Q: The target is a Chamaesiphon response regulator with CheY-like receiver and winged-helix DNA-binding domains. Its sequence, possibly a single domain, is: MKKILIVEDSPSERDLITLYLKNNNYQVISTDNAEDGMELAANQQPDAIVTDITMEGINGFEFCRLLKAYPDTSQIPIIACTARDRDLDRFWGQKQGMDIYITKPYSEQELVTAIESIIK

The starting 77-residue minibinder is: QENLTEDDLEHIEALEKYLDELDDEEYDYEEDEEYLEFLYRAYVGDNPDLTPKAKKLVKEIIDKFRERRRRKKLRNQ

Folding the sequences together gives this model.
């Protein structure tokens, strides 16, 4: 069973994403901040990470950069969630090694399709 | 004073393109100001990919854009 880490500060969105992924036979780990996300990524070794970009504290670009800097988390594929499809976010995300961008709001199928495309 | 690197120029070009597009669209002061503040923090703060010269230039670009938009908002009130 594949394991997905969710880093999302909205409780209702965290619950929705969790439901979507469990419906599709994923194990889900979730947190509301990137600092806990880094620890969970290292300790739980998820198969993919779904993260917001514009988080307070450590933002999604910083989070991705830090994950890629450590060997034990550098290979974990990252799906970025944005409130708006901005070329700047895509450019910056590519520089940090983010793999896929999805725009809020997204459907269950859009999320699952994105995850299936990057998990082996 | 150091020259801008190729990475610096790419980041600045991407930022300027975004600001040009934002200028052409209906400006949502709450959402767009929040994102510009995020960009300011992300570029000027802990961004190891940018040289100090690039960070200074980005700060100036964003500050000038925000001031121009502020003045436009006041005229339209």
């Amino acid at each position: 069973m594949k394991k997905i880490l969710i880093v999302e500060d909205s409780p209702s969105e965290r619950d929705l994403i969790t439901l979507y992924l469990k419906n599709n036979n994923y194990q889900v780990i979730s947190t509301d901040n990137a600092e806990d996300g880094m620890e969970l990524a290292a300790n739980q070794q998820p198969d993919a990470i779904v993260t917001d970009i514009t988080m307070e504290g450590i933002n999604g670009f910083e989070f991705c950069r830090l994950l890629k800097a450590y060997p034990d988390t550098s290979q974990i594929p990252i799906i970025a969630c944005t409130a708006r499809d901005r070329d700047l976010d895509r450019f910056w995300g590519q520089k940090q090694g983010m793999d896929i961008y999805i725009t809020k709001p997204y459907s269950e199928q859009e999320l699952v399709t994105a995850i299936e495309s990057i998990i082996k | 004073q150091e020259n801008l690197t190729e990475d610096d120029l790419e980041h600045i070009e991407a930022l300027e393109k975004y600001l040009d597009e934002l200028d052409d669209e209906e400006y949502d002061y709450e959402e767009d100001e929040e994102y510009l503040e995020f960009l300011y923090r992300a570029y000027v703060g802990d961004n190891p990919d940018l040289t100090p010269k690039a960070k200074k230039l980005v700060k100036e670009i964003i500050d000038k854009f925000r001031e121009r938009r502020r003045r436009k908002k006041l005229r339209n009130q």

Where do they meet?

A: Mainly where binder helices 1 and 2 cover target Phe61, Leu88, Phe91 and Trp92, among charged target residues including Arg65, Arg84, Arg86, Asp89 and Lys95. All structures and binding outcomes here are computed, not measured. Each trial mutates the template, meaning the best binder so far.

Q: Should I expect His11→Arg to leave binding intact, or change it?

A: Change it, for the worse, the prediction says. His11 rests against target Phe91, Trp92 and Lys95. With arginine, this binder has no reliable placement, so the cause is unclear.

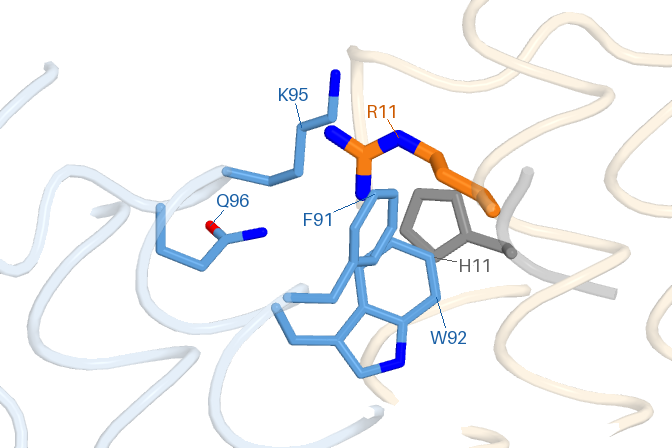
His11→Arg beside target Phe91, Trp92 and Lys95, with the old side chain gray, the new orange and target residues blue. The close-ups each come from a single predicted structure, whose polar contacts are dashed; the discussion ignores those that don't recur across predictions.

Q: Does His11→Leu + Tyr43→Ile + Asp46→Tyr hold the target more firmly than the template does?

A: No, less firmly, as modelled. His11 and Tyr43 both touch target Trp92, while Asp46 grazes target Glu62 and Arg65. No dependable complex emerges. Losing rings around Trp92 may matter, but no mutation is isolated.

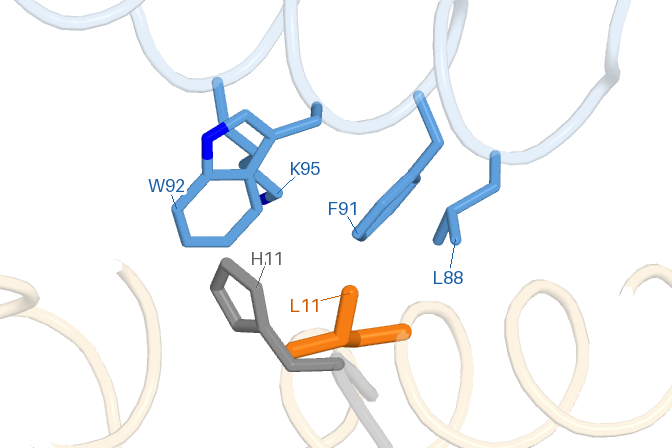
His11→Leu near target Leu88, Phe91, Trp92 and Lys95.

Q: Is binding preserved, improved, or reduced following Glu31→Asp + Phe38→Val?

A: Predicted binding is reduced. Glu31 forms a salt bridge with target Arg86, and Phe38 lies against target Ile53, Thr54, Asn59 and Phe61. The shorter replacements may not reach, though their positions are uncertain.

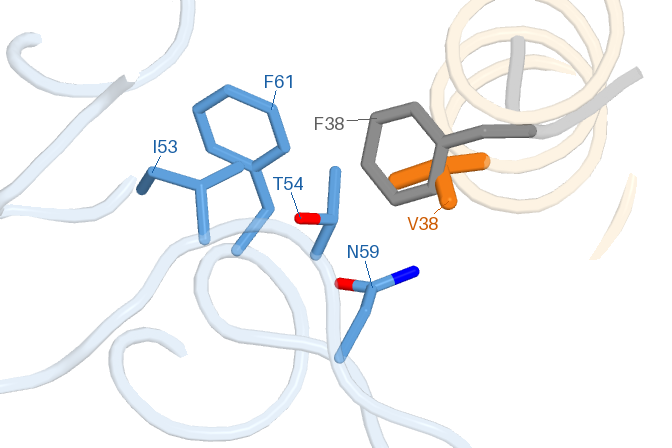
Phe38→Val with target Ile53, Thr54, Asn59 and Phe61.

Q: Before I order Glu10→Pro + Leu15→Ala + Glu25→Lys, does it hurt binding?

A: Yes, predicted binding suffers. Glu10 touches target Phe91 and pairs with target Lys95, Leu15 brushes target Leu88, and loop residue Glu25 has no steady partner. The new contacts are unresolved; lost charge pairing or a proline-strained helix could contribute.

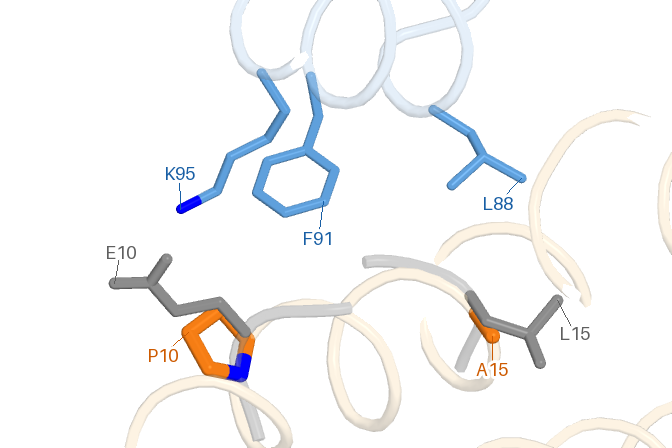
Glu10→Pro + Leu15→Ala overlaid on the template's pose, near target Leu88, Phe91 and Lys95.

Q: Any binding penalty from Ala14→Pro?

A: Yes, a computed penalty. Ala14, in helix 1, sits against target Phe91. Proline lacks the backbone NH that helices use for hydrogen bonding, but without a trustworthy complex that explanation is tentative.

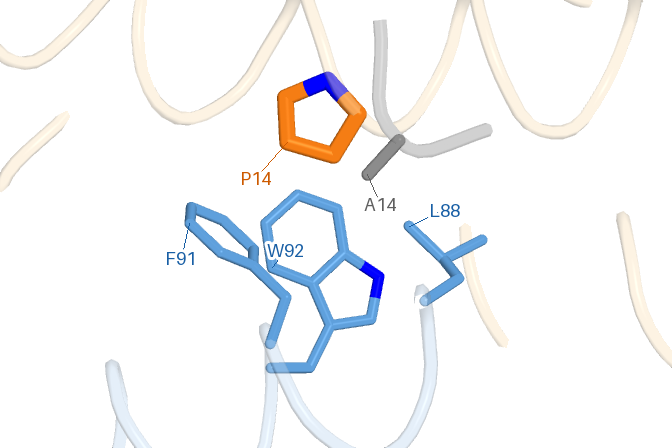
Ala14→Pro beside target Leu88, Phe91 and Trp92.

Q: Should I expect Glu10→Val + Ala14→Ile to change binding?

A: Yes, for the worse, as predicted. Both original residues touch target Phe91, and valine cannot keep Glu10's salt bridge to target Lys95. Beta-branched side chains also suit helices poorly, though the variant's fit is too uncertain to assign blame.

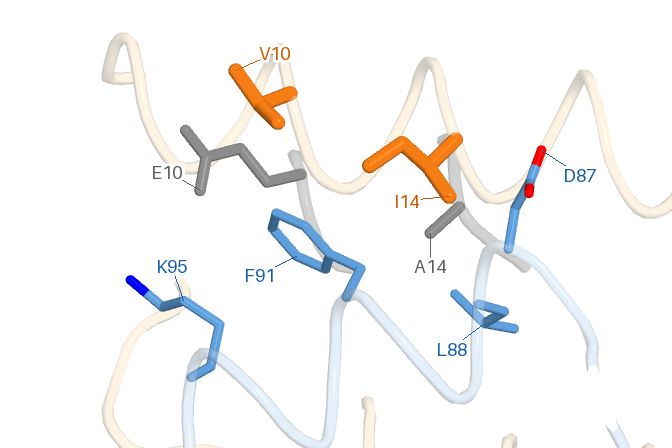
Glu10→Val + Ala14→Ile near target Asp87, Leu88, Phe91 and Lys95.

Q: I'm curious whether Tyr35→Phe leaves the target more firmly bound.

A: No, less firmly in the prediction. Tyr35, in helix 2, lies against target Arg86 and hydrogen-bonds to target Asp89. Phenylalanine lacks only the hydroxyl, yet finds no convincing placement, suggesting that this bond matters.

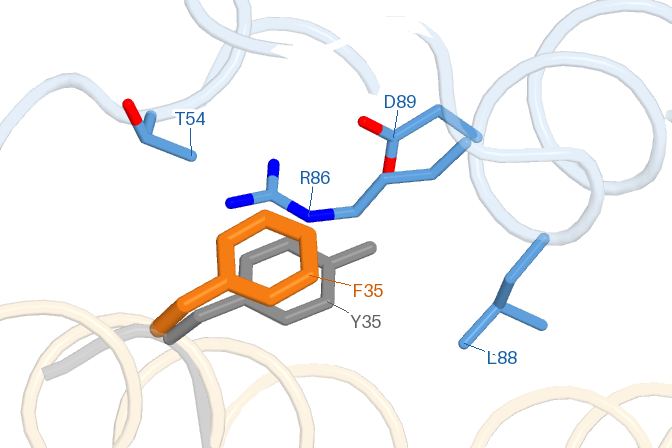
Tyr35→Phe overlaid on the template's pose, near target Arg86 and Asp89.

Q: Is binding preserved, improved, or reduced following Glu31→Ile + Leu39→Met + Pro48→Leu?

A: Reduced, as computed. Glu31 pairs with target Arg86, Leu39 meets target Leu88 and Trp92, and Pro48 touches target Arg65. Isoleucine cannot form the salt bridge, but the new arrangement is unclear and any of these mutations could contribute.

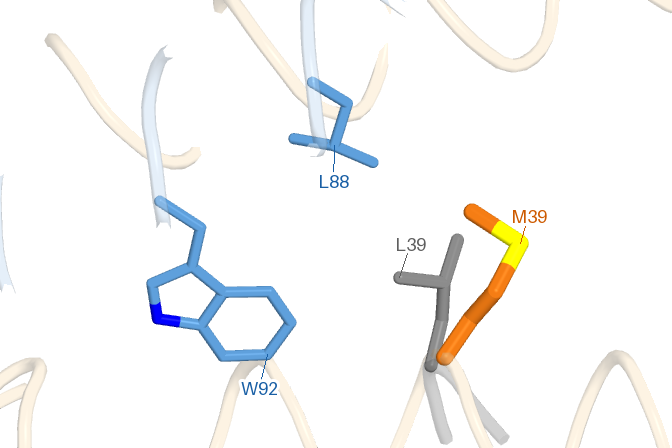
Leu39→Met overlaid on the template's pose, beside target Leu88 and Trp92.

Q: Before Tyr35→Trp goes on the order sheet, does it hurt binding?

A: Yes, modelled binding suffers. The variant cannot be placed reliably. Tryptophan is bulkier and carries its hydrogen-bond donor elsewhere, so it probably cannot reproduce tyrosine's fit against target Arg86 and Asp89.

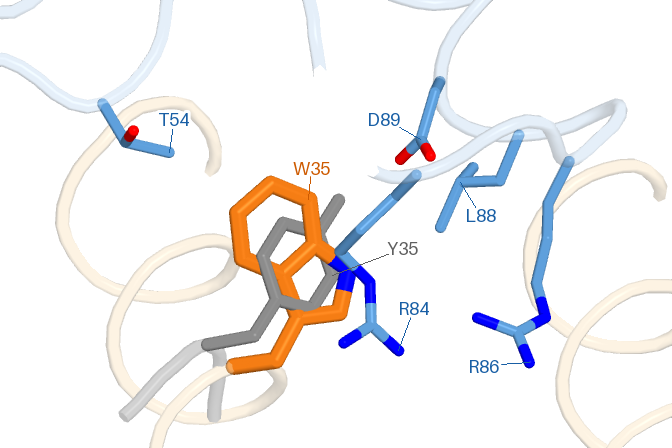
Tyr35→Trp among target Thr54, Arg86, Leu88 and Asp89.

Q: Any binding penalty from Phe38→Gly?

A: Yes, a predicted penalty. Glycine removes the ring covering target Ile53, Thr54, Asn59 and Phe61, and no clear binding mode remains. Lost packing and a more flexible helix are both plausible causes.

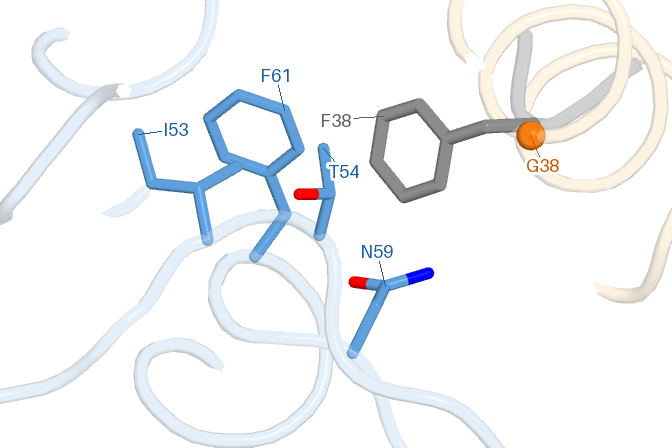
Phe38→Gly overlaid on the template's pose, with target Ile53, Thr54, Asn59 and Phe61.

Q: Does Ala14→Pro + Ala42→Trp bind less well than the template?

A: No, it is predicted to bind better, and becomes the template. Pro14 still touches target Phe91. Whereas Ala42 meets only target Trp92, Trp42 also reaches target Phe61, Glu62 and Gln96. Binder Asp49 and Leu50 settle against Trp92 too. Binder Asp7 and Glu10 lose their salt bridges to target Lys95, while binder Glu21 escapes the like charge of target Asp87.

Since Ala14→Pro alone fares worse, the gain probably comes from the large indole spanning target aromatics, although Ala42→Trp is not tried alone.

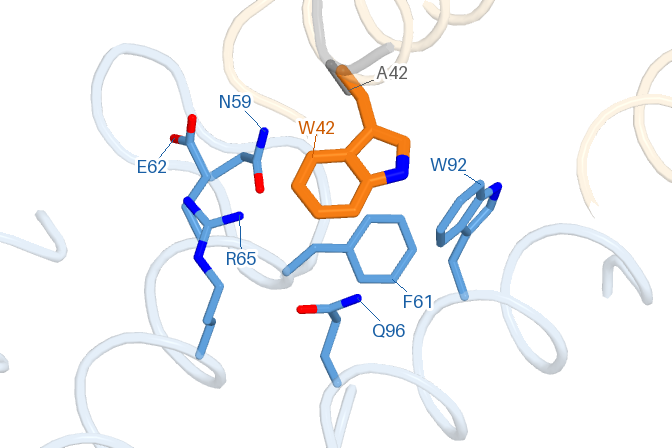
Ala42→Trp among target Phe61, Glu62, Trp92 and Gln96.

Q: Should I expect Tyr35→Glu + Trp42→His to leave binding intact?

A: No, expect it to change greatly for the worse. Glutamate would put negative charge by target Asp89, Tyr35's hydrogen-bond partner, and histidine offers target Phe61 and Trp92 less surface. Both explanations are inferences, as the complex is poorly defined.

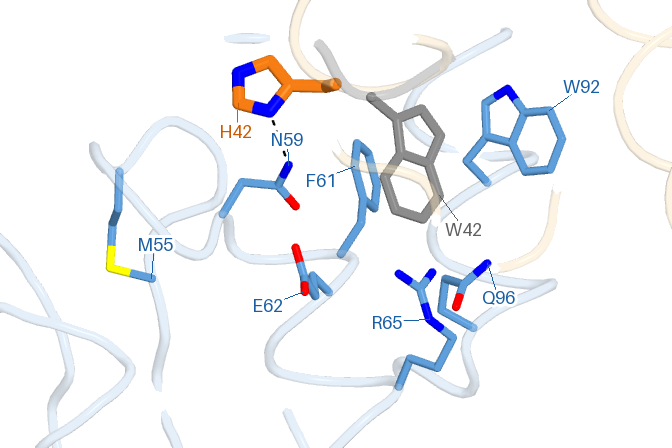
Trp42→His near target Phe61, Glu62, Trp92 and Gln96.

Q: On this template, does His11→Arg leave the target more firmly bound?

A: Yes, more firmly, as modelled, and it is carried forward. Arginine keeps histidine's contacts with target Phe91 and Trp92, but trades a hydrogen bond to target Lys95 for a close approach of like charges. Binder Glu10 regains its salt bridge to that lysine, perhaps compensating, while binder Leu50 leaves Trp92. The same mutation sets the starting design back, so its value evidently depends on the surrounding interface.

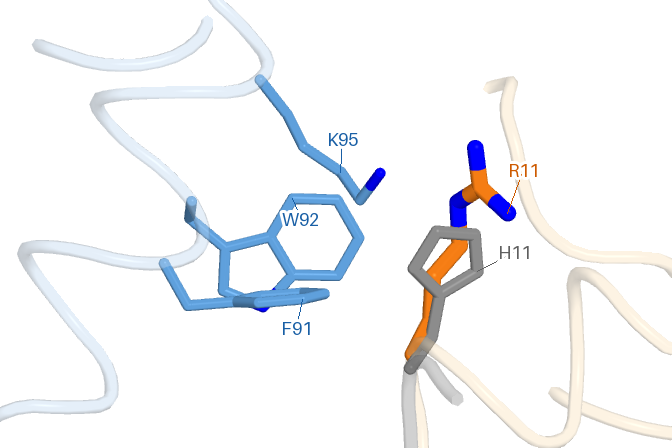
His11→Arg beside target Phe91, Trp92 and Lys95.

Q: Is binding preserved, improved, or reduced following Asp23→Glu + Glu31→Asp + Tyr40→Lys?

A: Predicted binding is improved, and all three join the template. Glu31 by now only skims target Arg84 and Arg86, whereas the shorter Asp31 forms a salt bridge with Arg84. Binder Tyr29 also meets that arginine, and target Arg65 gains a hydrogen bond from binder Asn47 and a salt bridge from binder Asp49. Binder positions 23 and 40 have no steady target contact before or after, but indirect effects are possible, so the credit stays with the set.

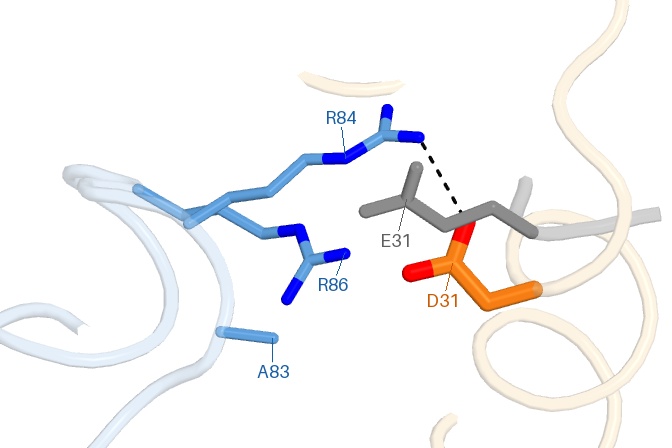
Glu31→Asp near target Ala83, Arg84 and Arg86.

Q: Before I order Tyr35→Leu + Phe38→Met, does it hurt binding?

A: Yes, predicted binding suffers badly. Leucine cannot make Tyr35's hydrogen bond to target Asp89, and methionine replaces a flat ring against target Ile53 and Phe61. No credible complex results, suggesting that hydrophobicity alone is insufficient for this pair.

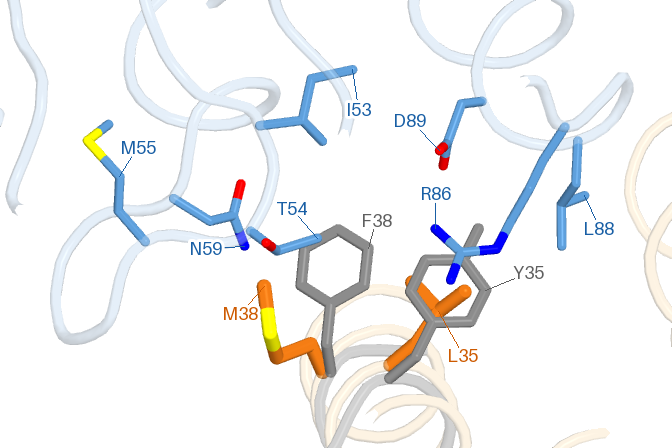
Tyr35→Leu + Phe38→Met overlaid on the template's pose, near target Ile53, Thr54, Arg86 and Asp89.

Q: Any binding penalty from Glu25→Ile?

A: Yes, a large computed penalty. Loop residue Glu25 only grazes target Arg84, and the variant's placement is uncertain. An acid may suit that positive neighborhood, but so slight a contact doesn't explain the size of the loss.

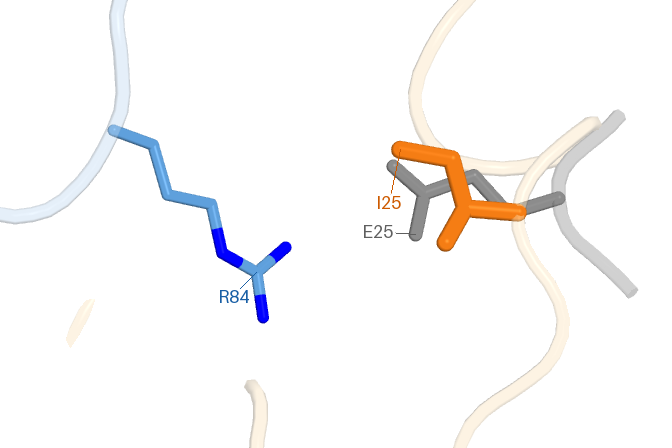
Glu25→Ile overlaid on the template's pose, near target Arg84.

Q: Does the Trp42→Leu variant bind less well than the template?

A: Yes, far less well, by prediction. Trp42 spans target Phe61, Glu62, Trp92 and Gln96, while the leucine variant has no dependable fit. A smaller aliphatic side chain presumably cannot cover that patch.

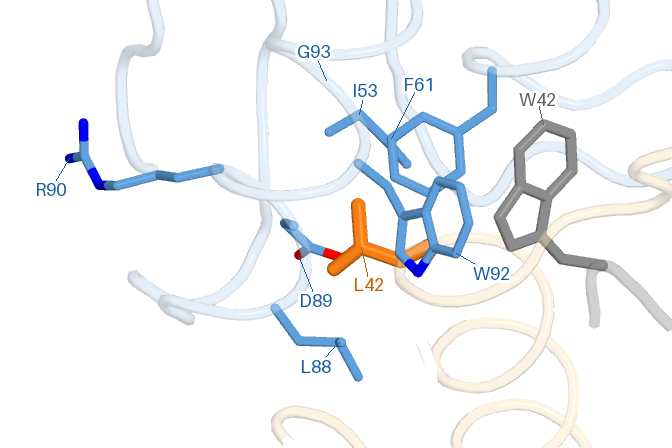
Trp42→Leu with target Ile53, Phe61, Asp89 and Trp92.

Q: Should I expect Arg11→Tyr to leave binding intact, or change it?

A: Change it, much for the worse, as modelled. Arg11 lies along target Phe91, Trp92 and Lys95; tyrosine keeps only Trp92. Elsewhere, binder Glu10 loses target Phe91, binder Trp42 loses target Trp92, and binder Asn47 loses its hydrogen bond to target Arg65. Binder Asp31 does gain a salt bridge to target Arg86, but the rigid ring seems to unsettle the wider interface.

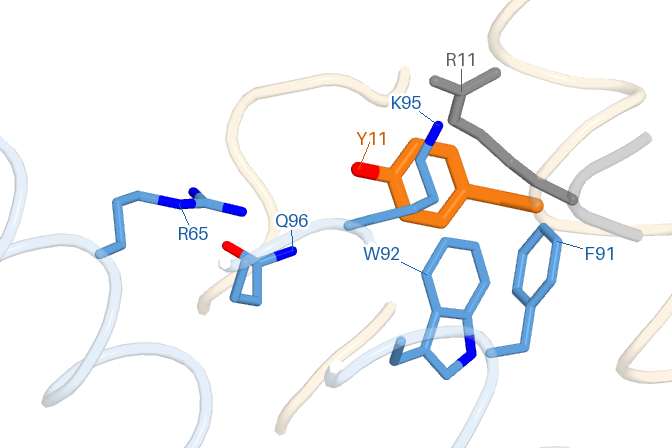
Arg11→Tyr with target Phe91, Trp92 and Lys95.

Q: Does Tyr35→Glu + Phe38→Arg + Trp42→Leu hold the target more firmly?

A: No, far less firmly in the prediction. Helix 2 loses the rings facing target Asp89, Phe61 and Trp92, and no reliable arrangement replaces them. Trp42→Leu is already costly alone, so the effect of the new charges cannot be separated.

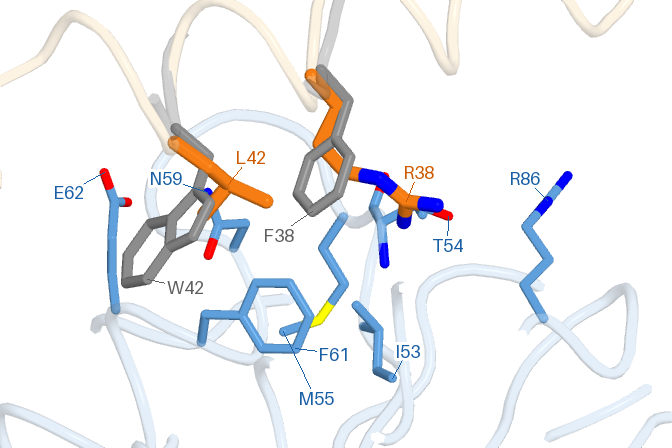
Phe38→Arg + Trp42→Leu overlaid on the template's pose, near target Ile53, Asn59, Phe61 and Glu62.

Q: Which design is best overall?

A: The one carrying His11→Arg + Ala14→Pro + Asp23→Glu + Glu31→Asp + Tyr40→Lys + Ala42→Trp. Its interface is confidently modelled, and its predicted binding is far better than the starting design's: QENLTEDDLERIEPLEKYLDELEDEEYDYEDDEEYLEFLKRWYVGDNPDLTPKAKKLVKEIIDKFRERRRRKKLRNQ

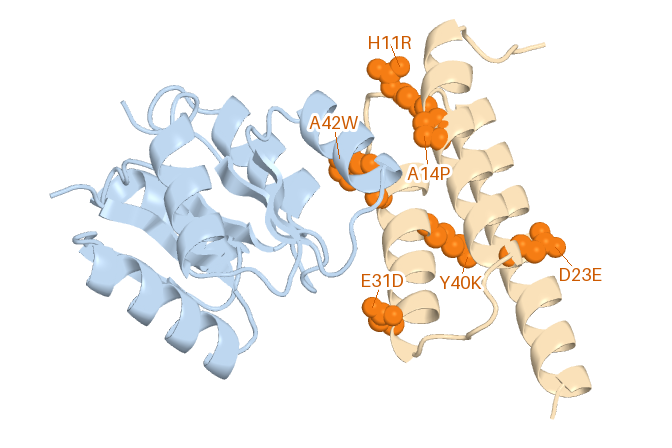
The final complex, target pale blue and binder pale orange, with side chains that differ from the start as orange spheres.

Q: What does this target want from a binder?

A: The predictions favor an aromatic face on binder helix 2: Tyr35 with its hydroxyl for target Asp89, Phe38 against target Ile53 and Phe61, and Trp42 spanning target Phe61 and Trp92. Binder Leu39 and Tyr43 add contacts with target Leu88 and Trp92, respectively. On helix 1, they favor the long, flexible Arg11 along target Phe91 and Trp92, a benefit seen only with Pro14 and Trp42 present.

Around that core, the favored design pairs binder acids with target bases: Glu10 with Lys95, Asp31 and Asp32 with Arg84, and Asp49 with Arg65. The predictions argue against replacing binder Tyr35, even with another aromatic, shrinking Phe38 or Trp42, or placing tyrosine at 11 or isoleucine at 25.